Designing a nanobody against a DUF1330 protein

How does a binder grip a surface where acidic and amide side chains lie among prolines, alanines and glycine? Small nonpolar residues offer little area to bury, while polar groups need new partners when they lose their water. This is the problem posed by a site on a DUF1330 domain-containing protein from Acidimicrobiales, made of a helical stretch and neighboring strands and loops.

Target sequence: MSVYMMISYDVSDPEGFAAYNPGSLKEIFATVTKHGGAIVGAGPTDAVTGTPAQTCVCLTFPDADAARAWLDDDEYAPLKAIRYGSTTNITEYIVPAL

Starting nanobody (VHH): QVQLVESGGGLVQAGDSLRLSCAASGRSSSVYVDGWFRQALGKEREFVAVINRGGDFTYYTDSVKGRFTISRDNAKNTVYLQMNSLKPEDTAVYYCARLDYGRTPSGGYYEAETYWGQGTQVTVSS

Here is the predicted structure of the unmutated complex.
């Protein structure tokens, strides 16, 4: 059953983050594709209610196991480290696709 | 709004150098990074280099490290890409970009607007 993975964050270090986005987008996309996924939305949030993080990326994967395998992928790990080291207020969660 | 205008492209031979310029005008946030991207015919746009506002942080894609240098002159509000030891594989339309960041209420940043120039053609013949 397909899933969405939602990744939201605030950028705490724009200079360091630039090495991730845009510096490593090609590599990041390749790791997502490796696990059967795709990026289907990305950008600043437009808060309707509440105070969400200011950026959200929405990905799809063929199932929850694939989404988790991507997040733990050895090739993604150094890229993930850049993201985690340059962002705060991080949430990452999975929602079943209808 | 930010406007970006590239210049300095042209036809050169392999081994030659070129210097691209990107003149910025308009109003930005206080926090942004500037970069160069390129798009070869039939390929997706790819990252080349990025520089912060202060000029003390730079980052390059692997294929250009040691050959290309990004720099800036804040008095002229201009970003440069010095391209040395050019190869036919460097043939592309080169775009400059500005990645603006907004502030969050908590004091962090979010990715706001990306501004793009119209591009300048670089052609490297063998």

Every structure here is predicted, and every effect on binding is a computed judgment of the modelled interface, not a measurement. Numbering runs sequentially along each chain, without an antibody numbering scheme. Substitutions are always in the binder, and each variant is built on the running best and compared with it.

1. Y109D/A112S changes two CDR3 residues. Y109 packs against target V11, S12 and P14 and makes a backbone-to-backbone hydrogen bond with V11; A112 only grazes target P44. Predicted affinity is lower, and the model finds no reliable pose. A plausible reason is that a short, charged aspartate cannot replace a ring lying on nonpolar surface.

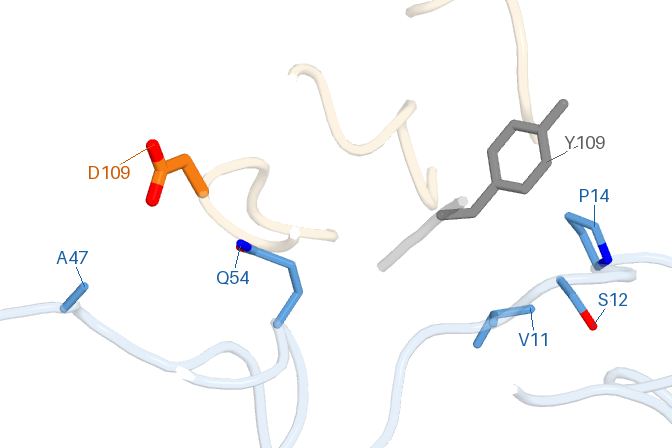
Y109D overlaid on the earlier pose near target V11, S12 and P14, with the old side chain gray, the new one orange and target residues blue. Throughout, dashed lines are the polar contacts of just the one model drawn; the discussion ignores those that don't recur across predictions.

2. Y110G/E111Q alters the next stretch of CDR3, where Y110 rests on target Q54, and E111 lies against target F17 and hydrogen-bonds to N21. The calculation disfavors the pair and leaves its placement uncertain. Glutamine can still hydrogen-bond, so the likelier cost is glycine, which removes a whole ring and loosens the loop.

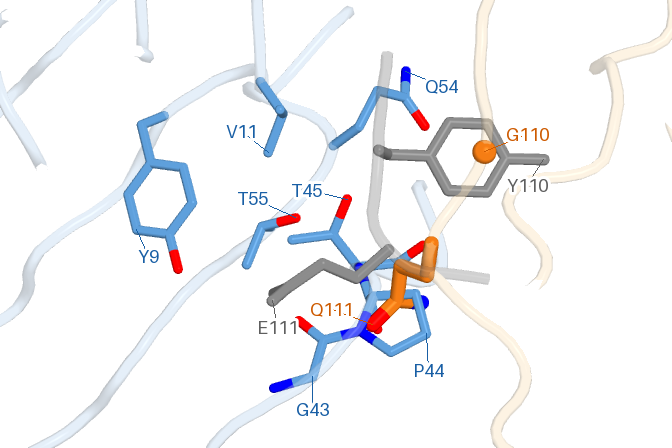
Y110G and E111Q overlaid on the earlier pose, near target P44, Q54 and T55.

3. In T104V/G108P, the CDR3 threonine packs against target D10 and Q54, while the glycine brushes target V11. By the model, this variant is less likely to bind, and no dependable pose emerges. Valine keeps threonine's shape but offers its polar neighbors no hydroxyl, and proline restricts the backbone. Either could be responsible.

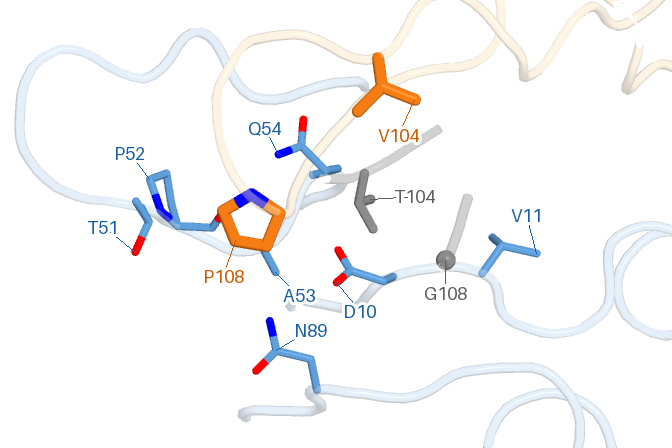
T104V and G108P overlaid on the earlier pose, near target D10, V11 and Q54.

4. T104P/Y109R replaces the threonine beside target D10 and Q54, and the tyrosine covering target V11, S12 and P14. Predicted affinity decreases, with no well-defined complex. Proline may distort the loop, and flexible arginine may be a poor substitute for a flat ring.

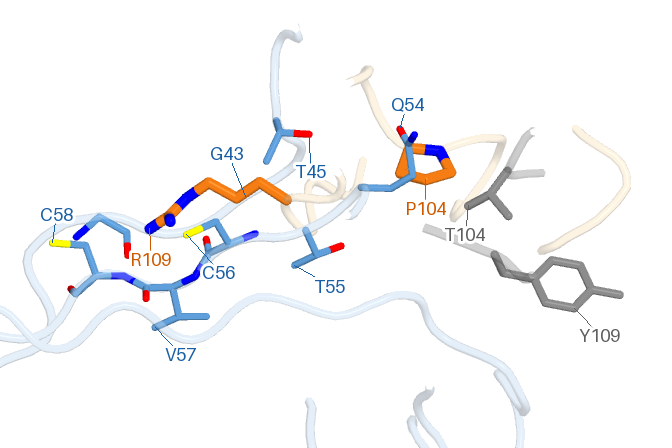
T104P and Y109R overlaid on the earlier pose, with target T45, Q54 and T55 among the residues drawn.

5. F57P/S106G changes a CDR2 ring that lies against target E15 and a CDR3 serine that hardly reaches target D10. The pair is expected to reduce affinity, and the model cannot place it with confidence. Proline removes both the ring and a backbone NH, which probably matters more than the serine's marginal contact.

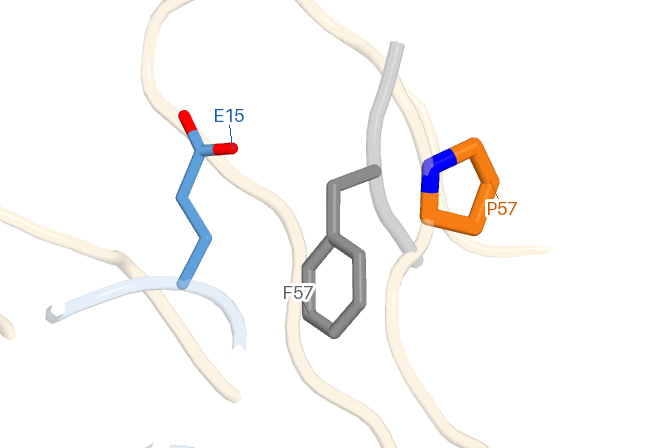
F57P overlaid on the earlier pose, beside target E15.

6. V31I/N52S involves CDR1, where V31 packs against target P14, and CDR2, where N52 touches and hydrogen-bonds to target E15. Predicted affinity is much higher, and this variant becomes the running best. I31 keeps the P14 contact, while S52 stays against E15 without the hydrogen bond. Isoleucine may cover the proline better, or serine may fit more easily beside the glutamate, but the contacts alone do not explain so large a gain.

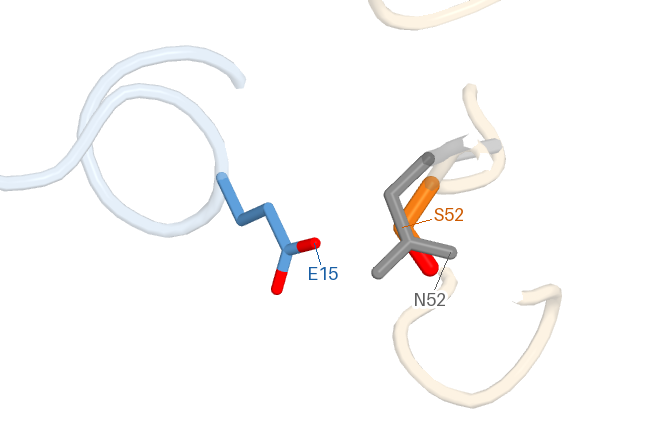
N52S beside target E15.

7. S28T/Y59H pairs a CDR1 position that has no consistent target contact with a CDR2 tyrosine lying over target A19 and G23. The calculation favors this variant, and both substitutions are carried forward. H59 covers the same two residues, and T28 still has no regular partner. A smaller ring may sit more comfortably on this part of the helix, though an indirect effect of T28 remains possible.

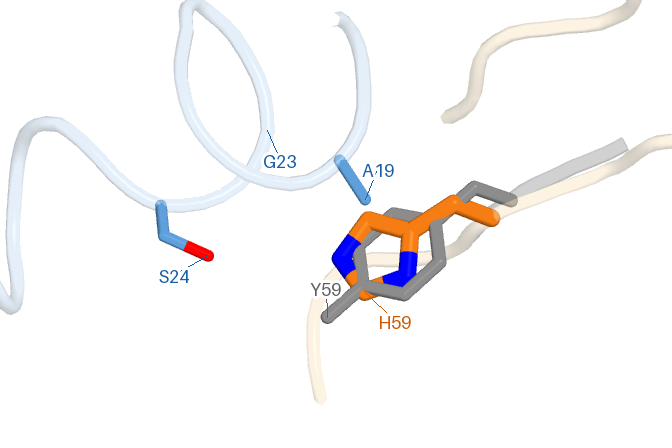
Y59H near target A19, G23 and S24.

8. F57P/Y101I replaces the CDR2 ring against target E15 and a CDR3 ring against target V11 and P14. The variant is far less likely to bind, by the model, and has no trustworthy pose. Branched isoleucine probably cannot reproduce tyrosine's reach, but F57P also appears in disfavored variant 5 and could account for the loss itself.

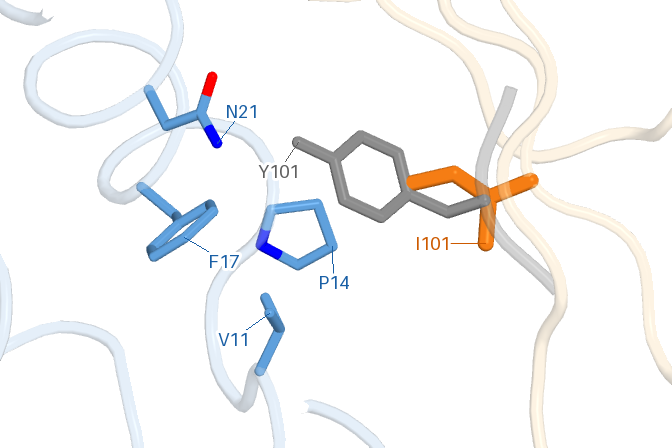
Y101I overlaid on the earlier pose, near target V11, P14, F17 and N21.

9. H59Y/Y101F restores tyrosine over target A19 and G23 and removes the hydroxyl from the ring touching target V11 and P14. Predicted affinity falls sharply, and the pose becomes uncertain. Since earlier designs dock with Y59, suspicion falls on Y101F. Its hydroxyl may help organize the loop, although no target hydrogen bond explains its importance and the reversion may contribute.

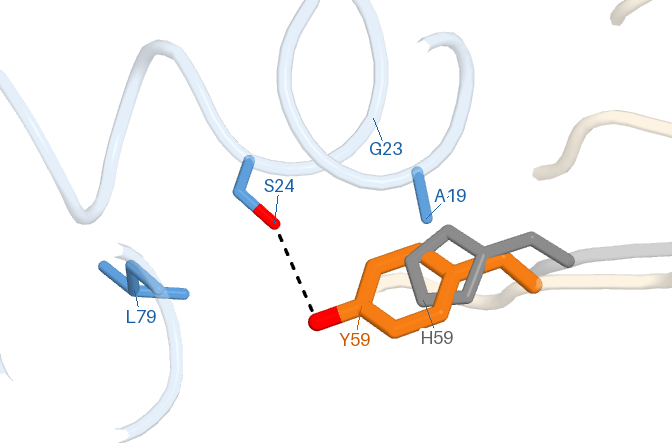
H59Y near target A19, G23 and S24.

10. L99P/Y109N changes CDR3 where L99 meets target P22 and where Y109 meets target V11, S12 and P14. The calculation strongly disfavors it and settles on no reliable arrangement. Proline near the loop's base could redirect the chain, and asparagine offers little nonpolar surface in place of the ring.

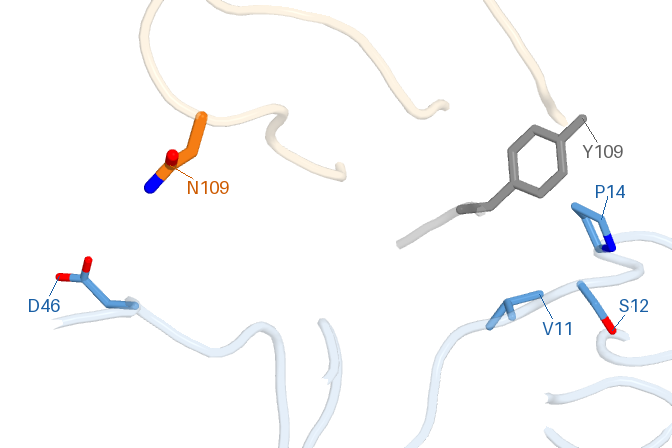
Y109N overlaid on the earlier pose, near target V11, S12 and P14.

11. T104V/Y109L puts aliphatic side chains in place of T104, now touching target Q54, and Y109, still on target V11, S12 and P14. A large reduction in affinity is expected, and the docking is unreliable. Acidic, basic, amide and aliphatic replacements at 109 have now all been disfavored, always with a second substitution. Any of them could in principle make the backbone hydrogen bond, so the tyrosine side chain may be what holds that backbone in position.

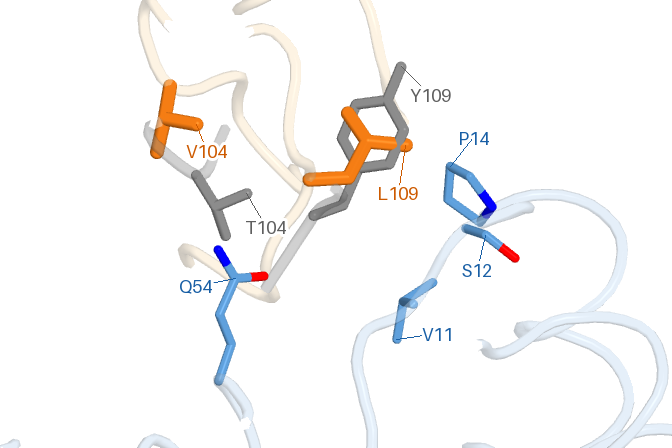
T104V and Y109L near target V11, S12, P14 and Q54.

12. S106R/E111I changes CDR3 at S106, currently without a steady target contact, and at E111, which packs against target F17 and hydrogen-bonds to N21. Predicted affinity increases, giving a new running best. R106 forms a salt bridge with target D10 and hydrogen-bonds to the backbone of target T51 and P52, while I111 only skims target F17, N21 and P44. Elsewhere, binder T104 regains target D10, binder V33 loses its contact with target E15, and binder D56 no longer sits near that like charge. Arginine's ability to reach both a carboxylate and backbone carbonyls is the likeliest benefit, though removing the glutamate's charge may also help.

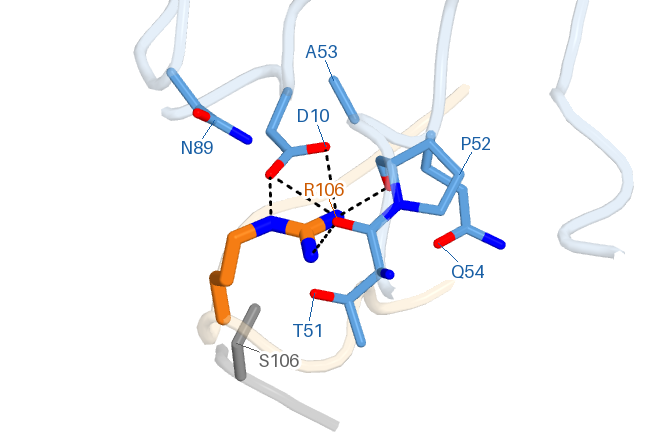
S106R near target D10, T51 and P52.

13. R53W/L99Q combines a CDR2 residue lacking any stable target contact with the CDR3 leucine against target P22. By the model, binding is more likely, so this becomes the running best. Q99 keeps the P22 contact and hydrogen-bonds to target N21, which lost its bond to E111 in the previous step; W53 makes no steady contact. In CDR2, V50 gains target P22, F57 gains target A18, and S52 now hydrogen-bonds to target E15. Glutamine seems to suit a spot where an amide adjoins a proline, but W53 could be helping to reposition CDR2.

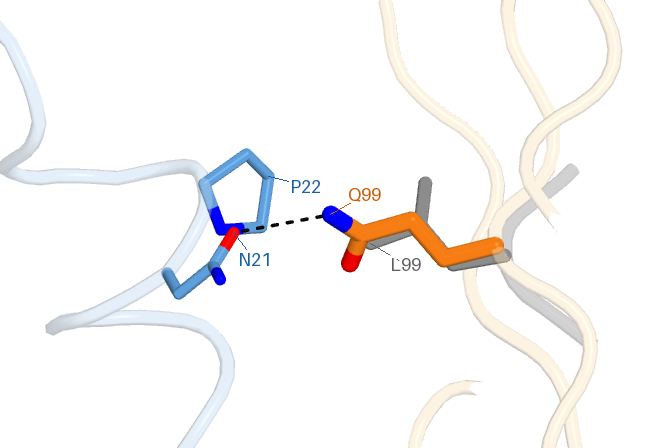
L99Q beside target N21 and P22.

14. F57Y/I111A adds a hydroxyl to the ring on target E15 and A18 and shortens the side chain skimming target F17, N21 and P44. Predicted affinity is much lower, and no convincing pose remains. The hydroxyl may crowd the helix, or isoleucine may support CDR3 more than its light contacts suggest. The contacts do not decide between these readings.

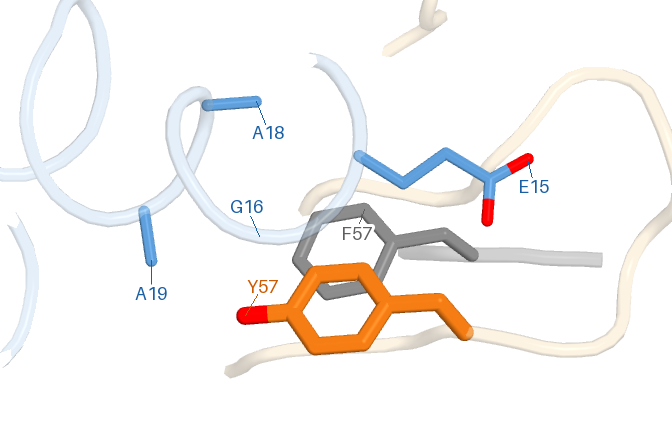
F57Y overlaid on the earlier pose, near target E15, A18 and A19.

15. S52G/Y101R removes the serine that hydrogen-bonds to target E15 and replaces the ring against target V11 and P14. This pair is expected to reduce affinity greatly, and its binding mode is unresolved. Glycine has no hydroxyl to offer, and arginine brings charge to a nonpolar patch. As with isoleucine and phenylalanine at 101, the result suggests, without isolating, a preference for tyrosine.

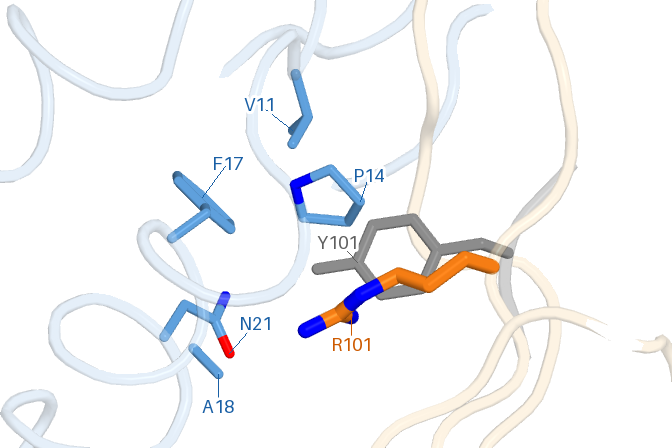
Y101R overlaid on the earlier pose, near target V11, P14 and F17.

16. T104S/Y110P trims the threonine on target D10 and Q54 and replaces the tyrosine now packed against target P44 and Q54. The variant is heavily disfavored by the calculation. The nanobody docks differently, with S104 lacking a steady contact and P110 just grazing target A19 and G23. Both original residues touch Q54, so changing them together plausibly releases that side of the interface.

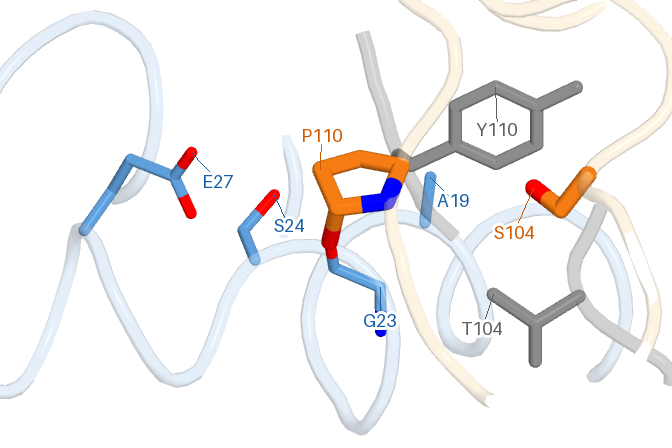
T104S and Y110P near target A19, G23, S24 and E27, with the old binder overlaid on the new pose.

17. V50K/Y110S changes the CDR2 valine on target A18 and P22 and the CDR3 tyrosine on target P44 and Q54. Predicted affinity decreases steeply. In a different pose, K50 touches target P22 and hydrogen-bonds to the backbone of target G23, while S110 faintly contacts target F29 and T33. The new bond evidently does not compensate, perhaps because lysine is hard to bury and serine, like glycine and proline, cannot supply the aromatic surface at 110.

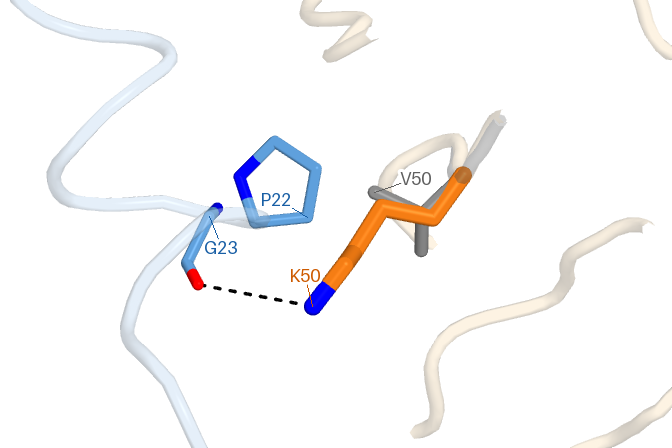
V50K near target P22 and G23, with the old binder overlaid on the new pose.

18. V33A/V50L shrinks a CDR1 valine in light contact with target A18 and enlarges the CDR2 valine on target A18 and P22. The model makes this variant much less likely to bind. L50 retains both contacts, but A33 has no steady partner and binder F57 loses A18. Shifting bulk between these positions may spoil a close fit around the small alanine.

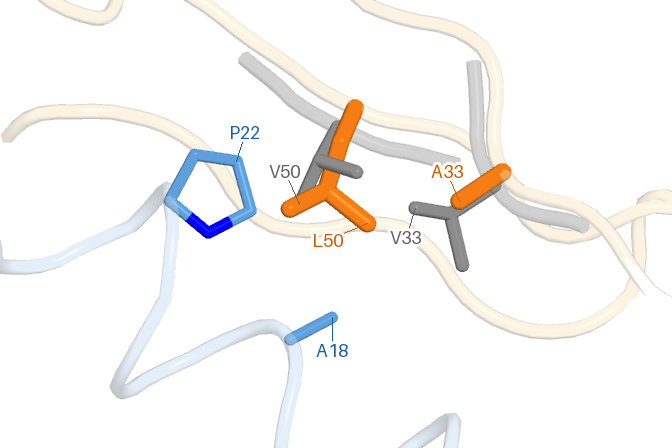
V33A and V50L near target A18 and P22.

The best design overall is variant 13, which carries S28T/V31I/N52S/R53W/Y59H/L99Q/S106R/E111I. Its predicted affinity is much higher than that of the start, and its interface is modelled with confidence.

Final sequence: QVQLVESGGGLVQAGDSLRLSCAASGRTSSIYVDGWFRQALGKEREFVAVISWGGDFTHYTDSVKGRFTISRDNAKNTVYLQMNSLKPEDTAVYYCARQDYGRTPRGGYYIAETYWGQGTQVTVSS

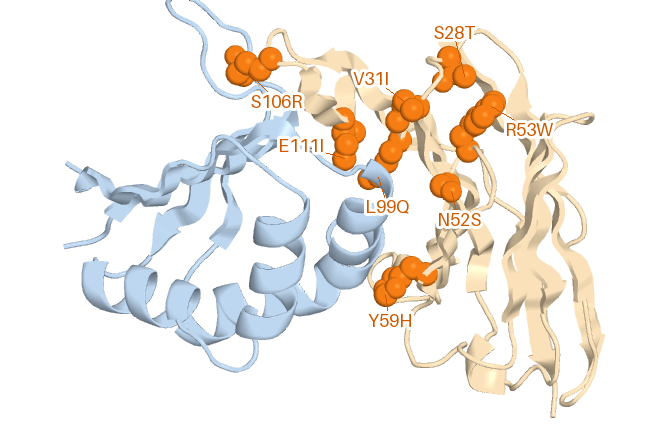
The final complex, with the target pale blue, the binder pale orange and side chains that differ from the start as orange spheres.

What does this target want from a binder? Because every variant changes two positions, individual preferences are inferences. The predictions favor keeping the CDR3 tyrosines: Y101 and Y109 on target V11 and P14, with Y109's backbone bonded to V11, and Y110 on target P44 and Q54. Along the helix they favor closely fitted side chains: I31 on target P14, V50 and F57 around target A18, and the compact H59 ring over target A19 and G23. Framework F37 and F47, never varied, cover target P22, and framework E46 forms a salt bridge with target K26.

At the polar positions, the predictions favor well-placed hydrogen-bonding groups: S52 for target E15, Q99 for target N21, T104 beside target D10 and Q54, and a long, positive R106 reaching D10 and the backbone of T51 and P52. They disfavor prolines or glycines introduced into the contacting loops, charge on the nonpolar patches, loss of the contacting tyrosines, and even modest changes in bulk around target A18.